Engineer: The target is an acylphosphatase from Pseudofrankia: MTATVFGMVQGVGFRDYVRTKGRRLGLVGSATNRADGGVDVVAEGPADACEALLELLVTGHTPGRTDRVEHTIGDAVGGMTGFVRR

The starting nanobody is: QVQLQESGGGLVQPGGSLRLSCAASGRSLSGYAASWFRQAPGKEREFVATALRAGGYTFYADSVQGRFTVSRDNAKNTVYLQMNSLKPEDTAVYYCAIVEITPTVYRNFYWGQGTQVTVSS

Folding the sequences together gives this model.
Amino acid sequence: MTATVFGMVQGVGFRDYVRTKGRRLGLVGSATNRADGGVDVVAEGPADACEALLELLVTGHTPGRTDRVEHTIGDAVGGMTGFVRR
Amino acid sequence: QVQLQESGGGLVQPGGSLRLSCAASGRSLSGYAASWFRQAPGKEREFVATALRAGGYTFYADSVQGRFTVSRDNAKNTVYLQMNSLKPEDTAVYYCAIVEITPTVYRNFYWGQGTQVTVSS
Repeated sequence: MTATVFGMVQGVGFRDYVRTKGRRLGLVGSATNRADGGVDVVAEGPADACEALLELLVTGHTPGRTDRVEHTIGDAVGGMTGFVRR
Repeated sequence: QVQLQESGGGLVQPGGSLRLSCAASGRSLSGYAASWFRQAPGKEREFVATALRAGGYTFYADSVQGRFTVSRDNAKNTVYLQMNSLKPEDTAVYYCAIVEITPTVYRNFYWGQGTQVTVSS
């Protein structure tokens, strides 16, 4: 799964929040600041857990202000360990 | 059109319990993620809990973790918030909110009208 989160999400603890929730769901992946001010989220793991992370990004209280989330579900690439921020 | 009606609020002493209900009409909740928010006077609305569609997962704000339990009953088209060990700082209007999950999700929730919870001795 990949998601792009738009809004005021950089410099507010958003990436740490995503990392913490992703780890609690048993996911590996990353949350990466974009040049345009958004955050790219990559998560790999069980399909149910990836969907739960997506729903949390939309419905949960994330740091900052989330305006919209674009997402895609694709095949796992592999090779990642843990959930990191970048 | 979907309508959300909260109920179960009231006045309770510190340490008490309340169970809030959010009944939906017009549409089934099974296609929606559902959350509880609250807003105290003079403060911004804050997240309380979410009951996800996927995998039965639930998430809570740190301030209520271990005291509140969110659940959903899709057959009754209702979301619940069980609040235990209530504190004066839990005093707020509690709102339920839902959003449809699509490939591009705008955070445009459908909101209920709210139910007042007051925790005071």

Where is the site?

Analyst: It spans the target's helical stretch from D48 to V58, the loop through H61 and the strand from T66 to H71, with Y17, K21 and L25 nearby. Numbering is sequential along each chain, not an antibody scheme. All structures and binding effects here are predictions, plausible but unmeasured.

Engineer: The first round is F59D in the binder's CDR2 with T104I/V105I in CDR3. The start has no reliable placement to read contacts from. What is the expected affinity change?

Analyst: An increase, so this becomes the running best. D59 forms a salt bridge with target K21 and a hydrogen bond to H61. I104 lies against target R68 and E70, while I105 meets L54, V58 and H71 and pairs backbones with V69. Charge pairing and hydrophobic burial may both help.

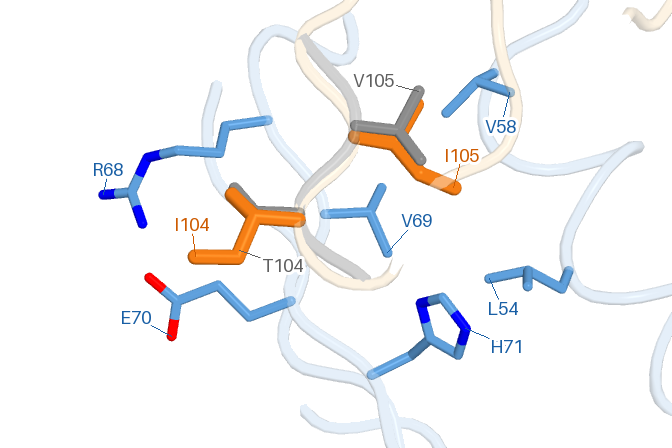
T104I/V105I near target L54, V58 and R68 to H71, with old side chains gray, new ones orange and target residues blue. Each close-up shows one of several predicted models, with close polar atoms joined by dashes; the discussion ignores those that don't recur across predictions.

Engineer: Take L52I/R53Y/D59W, all in CDR2. L52 touches target A52, E55 and L56, while R53 pairs with E55 and D59 with K21. Is predicted binding lower or higher?

Analyst: Lower, and the model cannot place the binder reliably. Removing both salt bridges is a plausible cause.

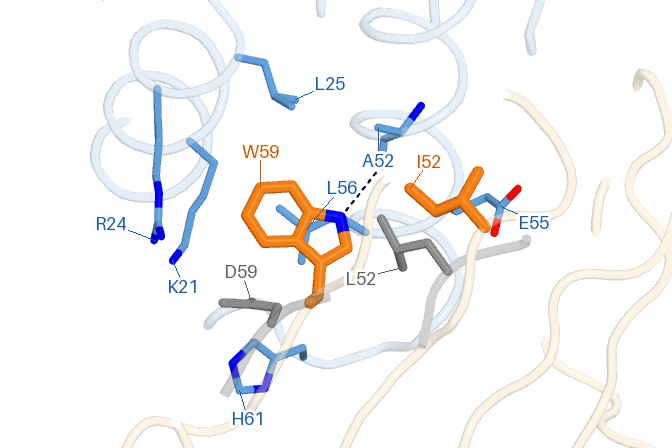
L52I and D59W near target K21, E55, L56 and H61.

Engineer: Now L52I/A54Y/Y57F. Besides L52's contacts, A54 meets target E51 and A52, and Y57 meets L25, D48 and A52. Is this predicted to bind more strongly?

Analyst: No, it appears comparable and isn't kept. I52 retains leucine's partners. Y54 takes over roughly Y57's patch, and F57 shifts toward target K21, R24 and L56, perhaps an even trade.

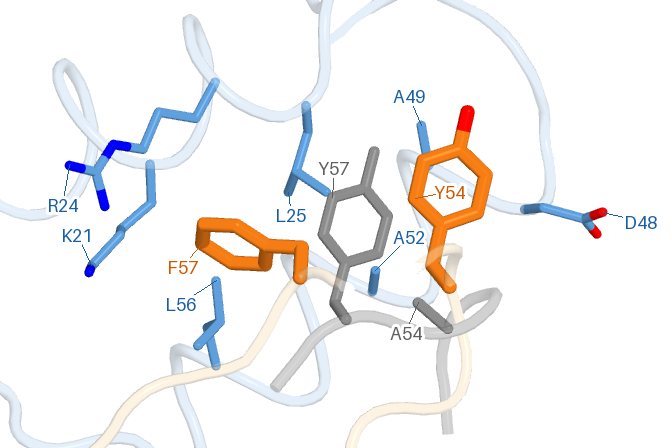
A54Y/Y57F near target K21, L25, D48 and A52, with the old binder overlaid on the new pose.

Engineer: CDR3's P103 hydrogen-bonds through its backbone to target H71. Is P103R a predicted upgrade?

Analyst: No, a sideways move. Arginine keeps the backbone pairing, which probably matters more than the side chain.

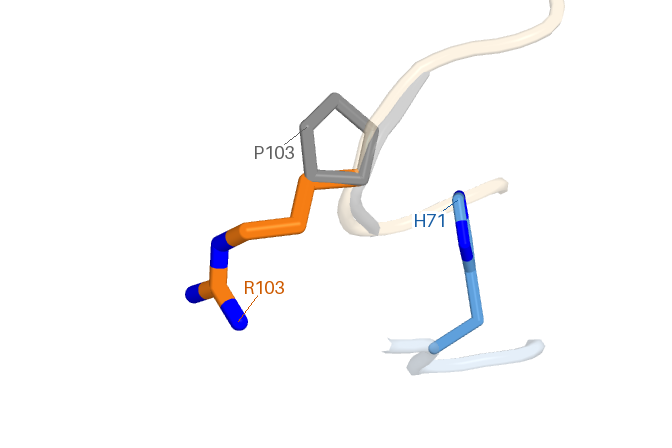
P103R beside target H71.

Engineer: L52W/P103L/R107K changes the helix contact at 52, the H71 partner, and CDR3's R107, which lies along target T66 and D67. Does it damage predicted binding?

Analyst: It does; binding suffers and no dependable pose emerges. Tryptophan may crowd the helix, but the swaps can't be separated.

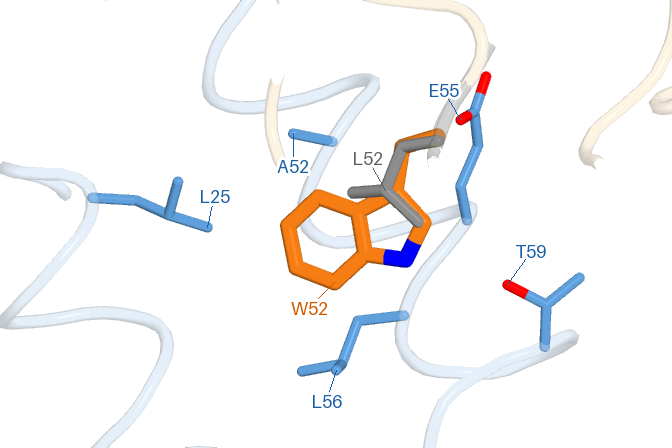
L52W near target A52, E55 and L56.

Engineer: In T50L/Y57W/P103E, CDR2's T50 touches target T59, Y57 covers L25, D48 and A52, and P103 holds H71. How does it compare with the running best?

Analyst: It is predicted to bind worse. The placement becomes uncertain, so contacts can't say why.

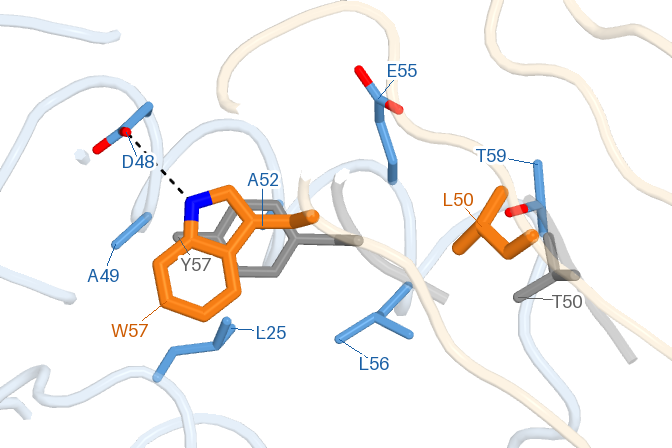
T50L/Y57W near target L25, D48, A52 and T59.

Engineer: What affinity change is expected from T50S alone, against that same target T59?

Analyst: A large increase, giving a new running best. Serine still touches T59, and hydrogen bonds appear from binder Y57 to target D48 and from binder R107 to T66's backbone. Dropping a methyl group may let the surfaces settle together.

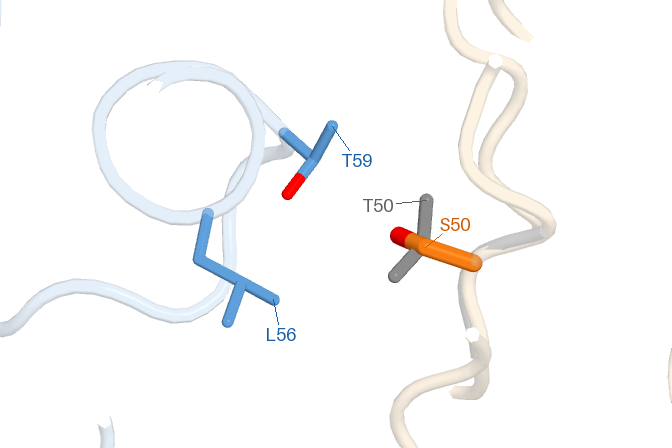
T50S near target L56 and T59.

Engineer: R107 now touches target V58 and T66 and pairs backbones with D67. Is predicted binding lower or higher after R107N?

Analyst: Neither; essentially the same, so arginine stays. Asparagine keeps the hydrogen bonds to T66 and D67, suggesting the charge is dispensable.

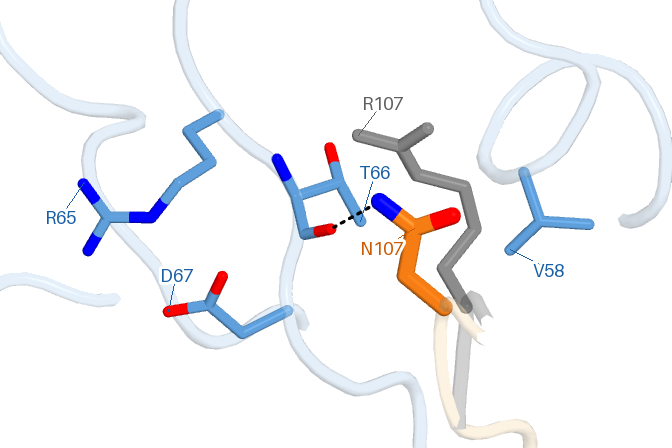
R107N near target V58, T66 and D67.

Engineer: L52 rests on target A52, E55 and L56. Is L52H predicted to bind more strongly?

Analyst: No, much more weakly. Histidine hydrogen-bonds to the backbone of target D48 and A52 but leaves L56, and binder A54 loses its bond to E55. A polar ring seems a poor substitute for this hydrophobic contact.

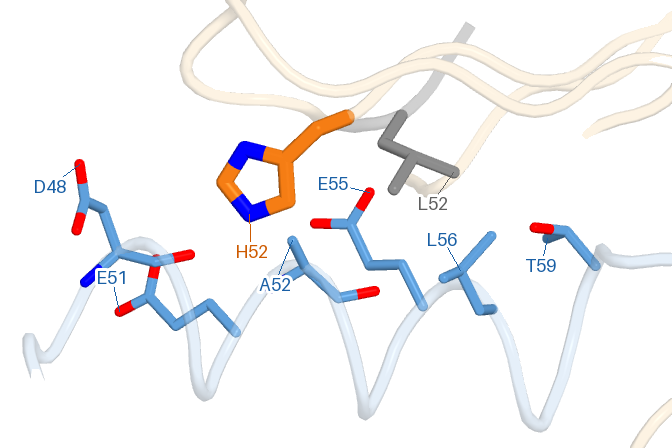
L52H near target D48, A52, E55 and L56.

Engineer: Back at R107, beside target V58, T66 and D67, is R107V a predicted upgrade?

Analyst: Yes, and it becomes the running best. Valine gives up the hydrogen bond to T66 but touches all three and keeps the D67 backbone pairing. Its branched shape suits a strand, which may explain the gain.

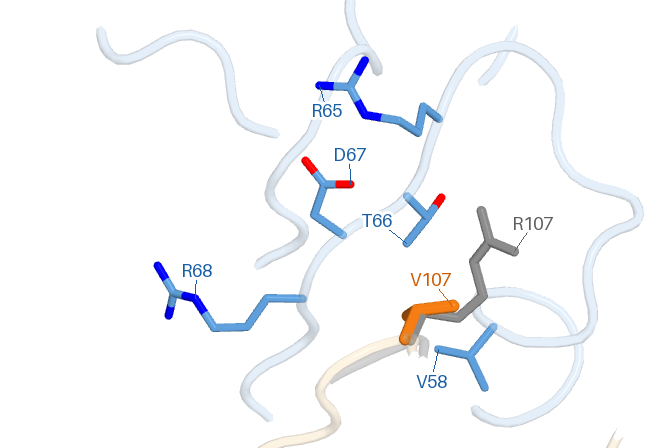
R107V near target V58, T66 and D67.

Engineer: Does L52V, shortening the side chain on target A52, E55 and L56, damage predicted binding?

Analyst: It does, badly. Valine has the same partners, but binder Y57 loses target D48 and binder I101 loses E55. It probably underfills the space.

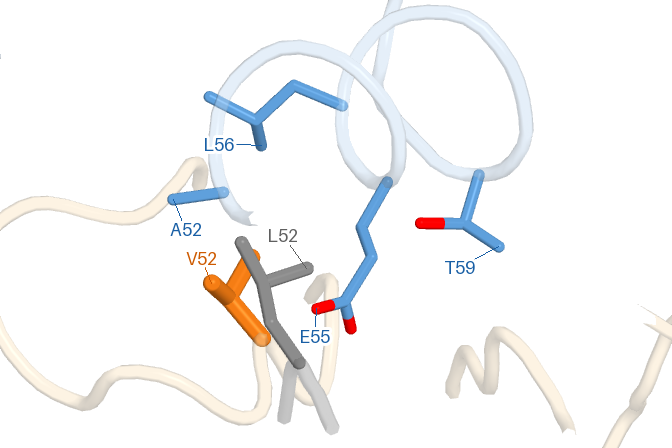
L52V near target A52, E55 and L56.

Engineer: L52F/D59N/I105D alters that helix contact, the bridge to target K21, and the contact with L54, V58 and H71. How does it compare with the running best?

Analyst: Predicted binding is far worse. F52 keeps its neighbours, but N59 offers K21 only a hydrogen bond. D105 leaves the hydrophobic patch and pairs backbones with target H71 instead of V69. That slip along the strand may contribute, though no swap is isolated.

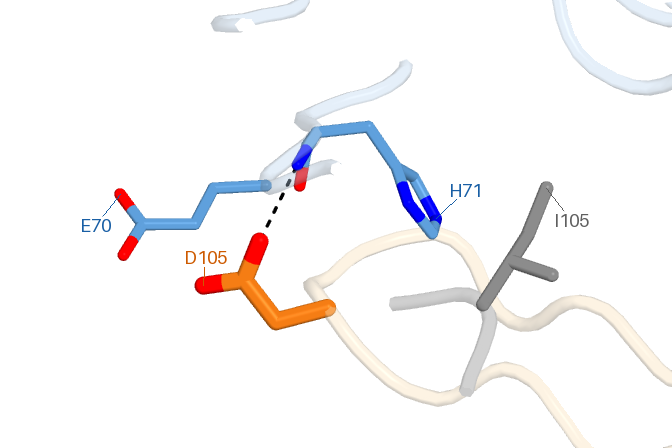
I105D near target E70 and H71, with the old binder overlaid on the new pose.

Engineer: Consider A54F/V99I/Y106H. A54 touches target E51, A52 and E55; in CDR3, V99 touches V58 and Y106 touches R68. What is the expected affinity change?

Analyst: None to speak of, and it isn't kept. I99 and H106 retain their partners, while F54 only grazes E55, so the ring apparently adds little.

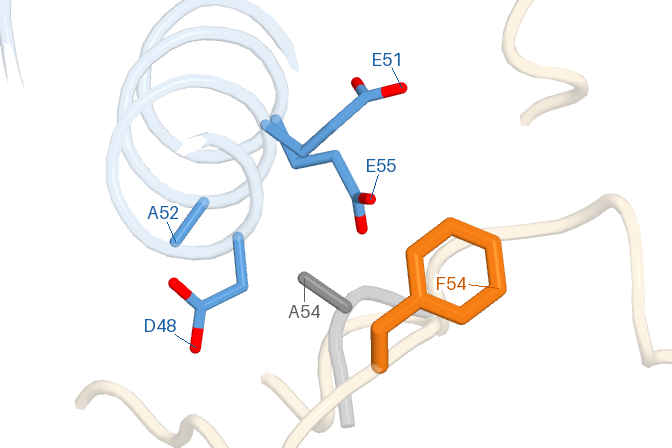
A54F near target E51, A52 and E55.

Engineer: Is predicted binding lower or higher after L52Y, again facing target A52, E55 and L56?

Analyst: Much lower. Tyrosine reaches the same residues, but binder F37 loses target G60, D59 loses L56 and I101 loses E55. The ring may prop the surfaces apart.

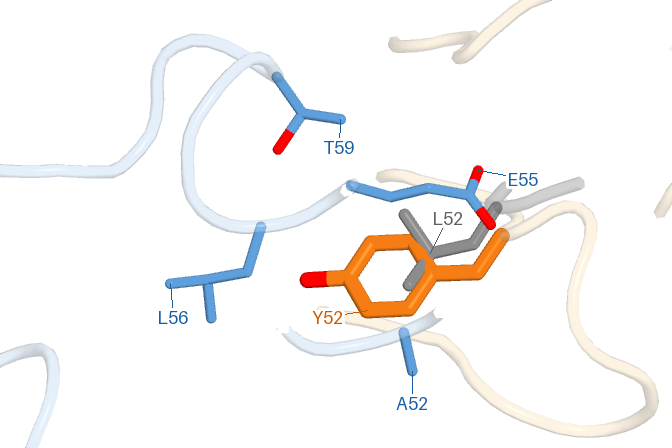
L52Y near target A52, E55 and L56.

Engineer: I105 nestles among target L54, V58 and H71. Is I105S predicted to bind more strongly?

Analyst: No, more weakly. Serine keeps the backbone bond to V69 but loses all three side-chain contacts, so hydrophobic filling seems to matter here.

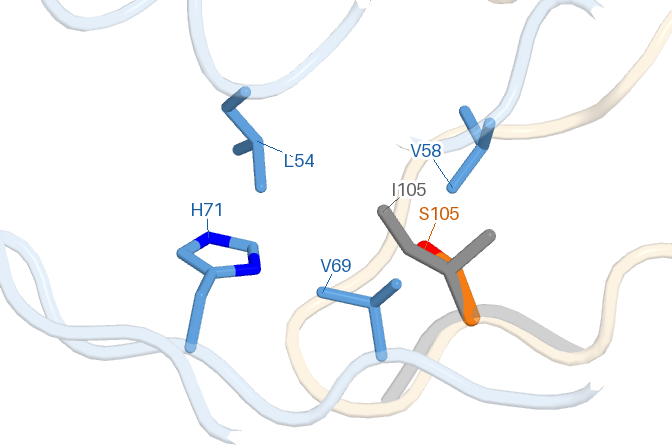
I105S near target L54, V58, V69 and H71.

Engineer: In R53K/D59E/P103V, R53 contacts target E55, D59 holds K21 and H61, and P103 bonds to H71. Is it a predicted upgrade?

Analyst: No, a downgrade. E59 preserves the salt bridge and hydrogen bond, and V103 the backbone pairing, while K53 keeps only its backbone bond to E55. These modest differences don't identify a cause.

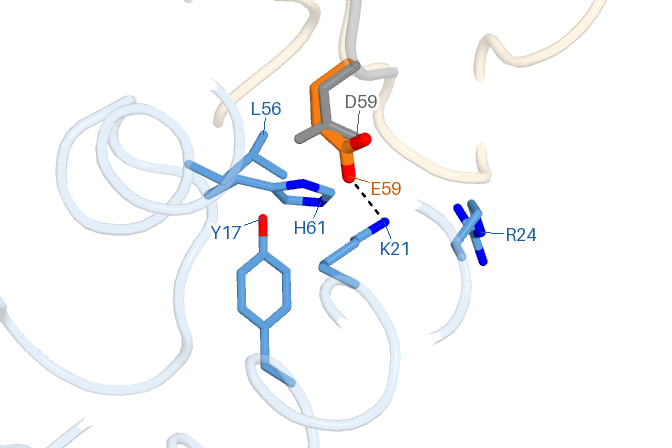
D59E near target K21, L56 and H61.

Engineer: D59F restores the starting residue where aspartate meets target K21, L56 and H61. Does it damage predicted binding?

Analyst: It does, severely. Phenylalanine leans on K21 and L56 but makes neither the salt bridge nor the hydrogen bond. This suggests D59 contributes to the opening round's gain.

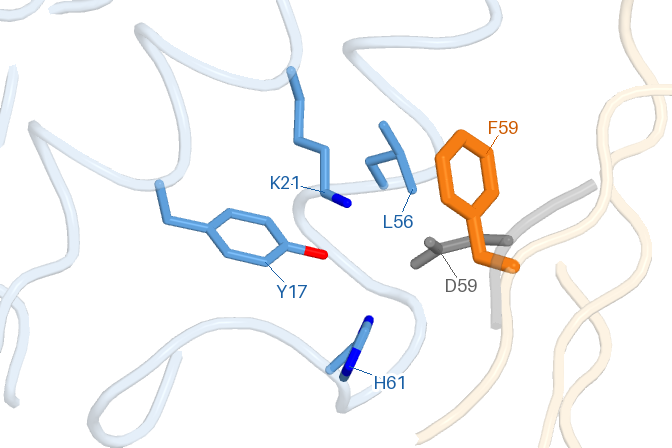
D59F near target Y17, K21, L56 and H61.

Engineer: And with D59L replacing that same partner of target K21 and H61, how does the binder compare with the running best?

Analyst: It is predicted to bind far worse. Leucine touches target L56, T59 and H61 but leaves K21 unpaired. Nonpolar contact apparently can't replace the polar bonds.

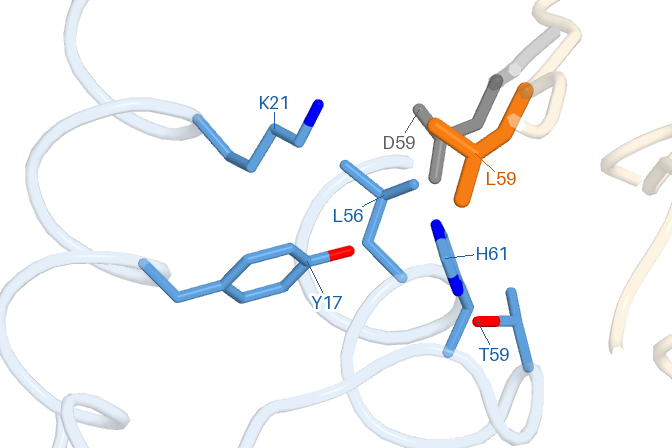
D59L near target K21, L56, T59 and H61.

Engineer: Which design is best overall?

Analyst: T50S/F59D/T104I/V105I/R107V, predicted to bind far better than the start, with moderate confidence in its interface: QVQLQESGGGLVQPGGSLRLSCAASGRSLSGYAASWFRQAPGKEREFVASALRAGGYTDYADSVQGRFTVSRDNAKNTVYLQMNSLKPEDTAVYYCAIVEITPIIYVNFYWGQGTQVTVSS

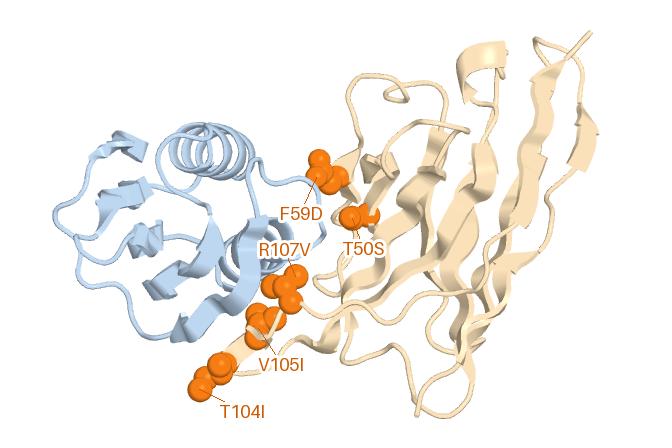
The whole final complex, target pale blue and binder pale orange, with side chains that differ from the start as orange spheres.

Engineer: What does this target want from a binder?

Analyst: The predictions favor gripping helix and strand together. In CDR2, they favor aspartate at 59 for target K21 and H61, a small serine at 50 beside T59, and leucine at 52 against A52, E55 and L56. Isoleucine at 52 appears tolerable, though it is seen only with other swaps.

In CDR3, they favor backbone pairing with target D67, V69 and H71, a hydrophobic isoleucine at 105 by L54 and V58, and valine at 107. I104 is carried along without a separate test, and 103 accepts arginine.

They argue against rings or a shorter valine at 52, nonpolar residues at 59, and small polar residues at 105.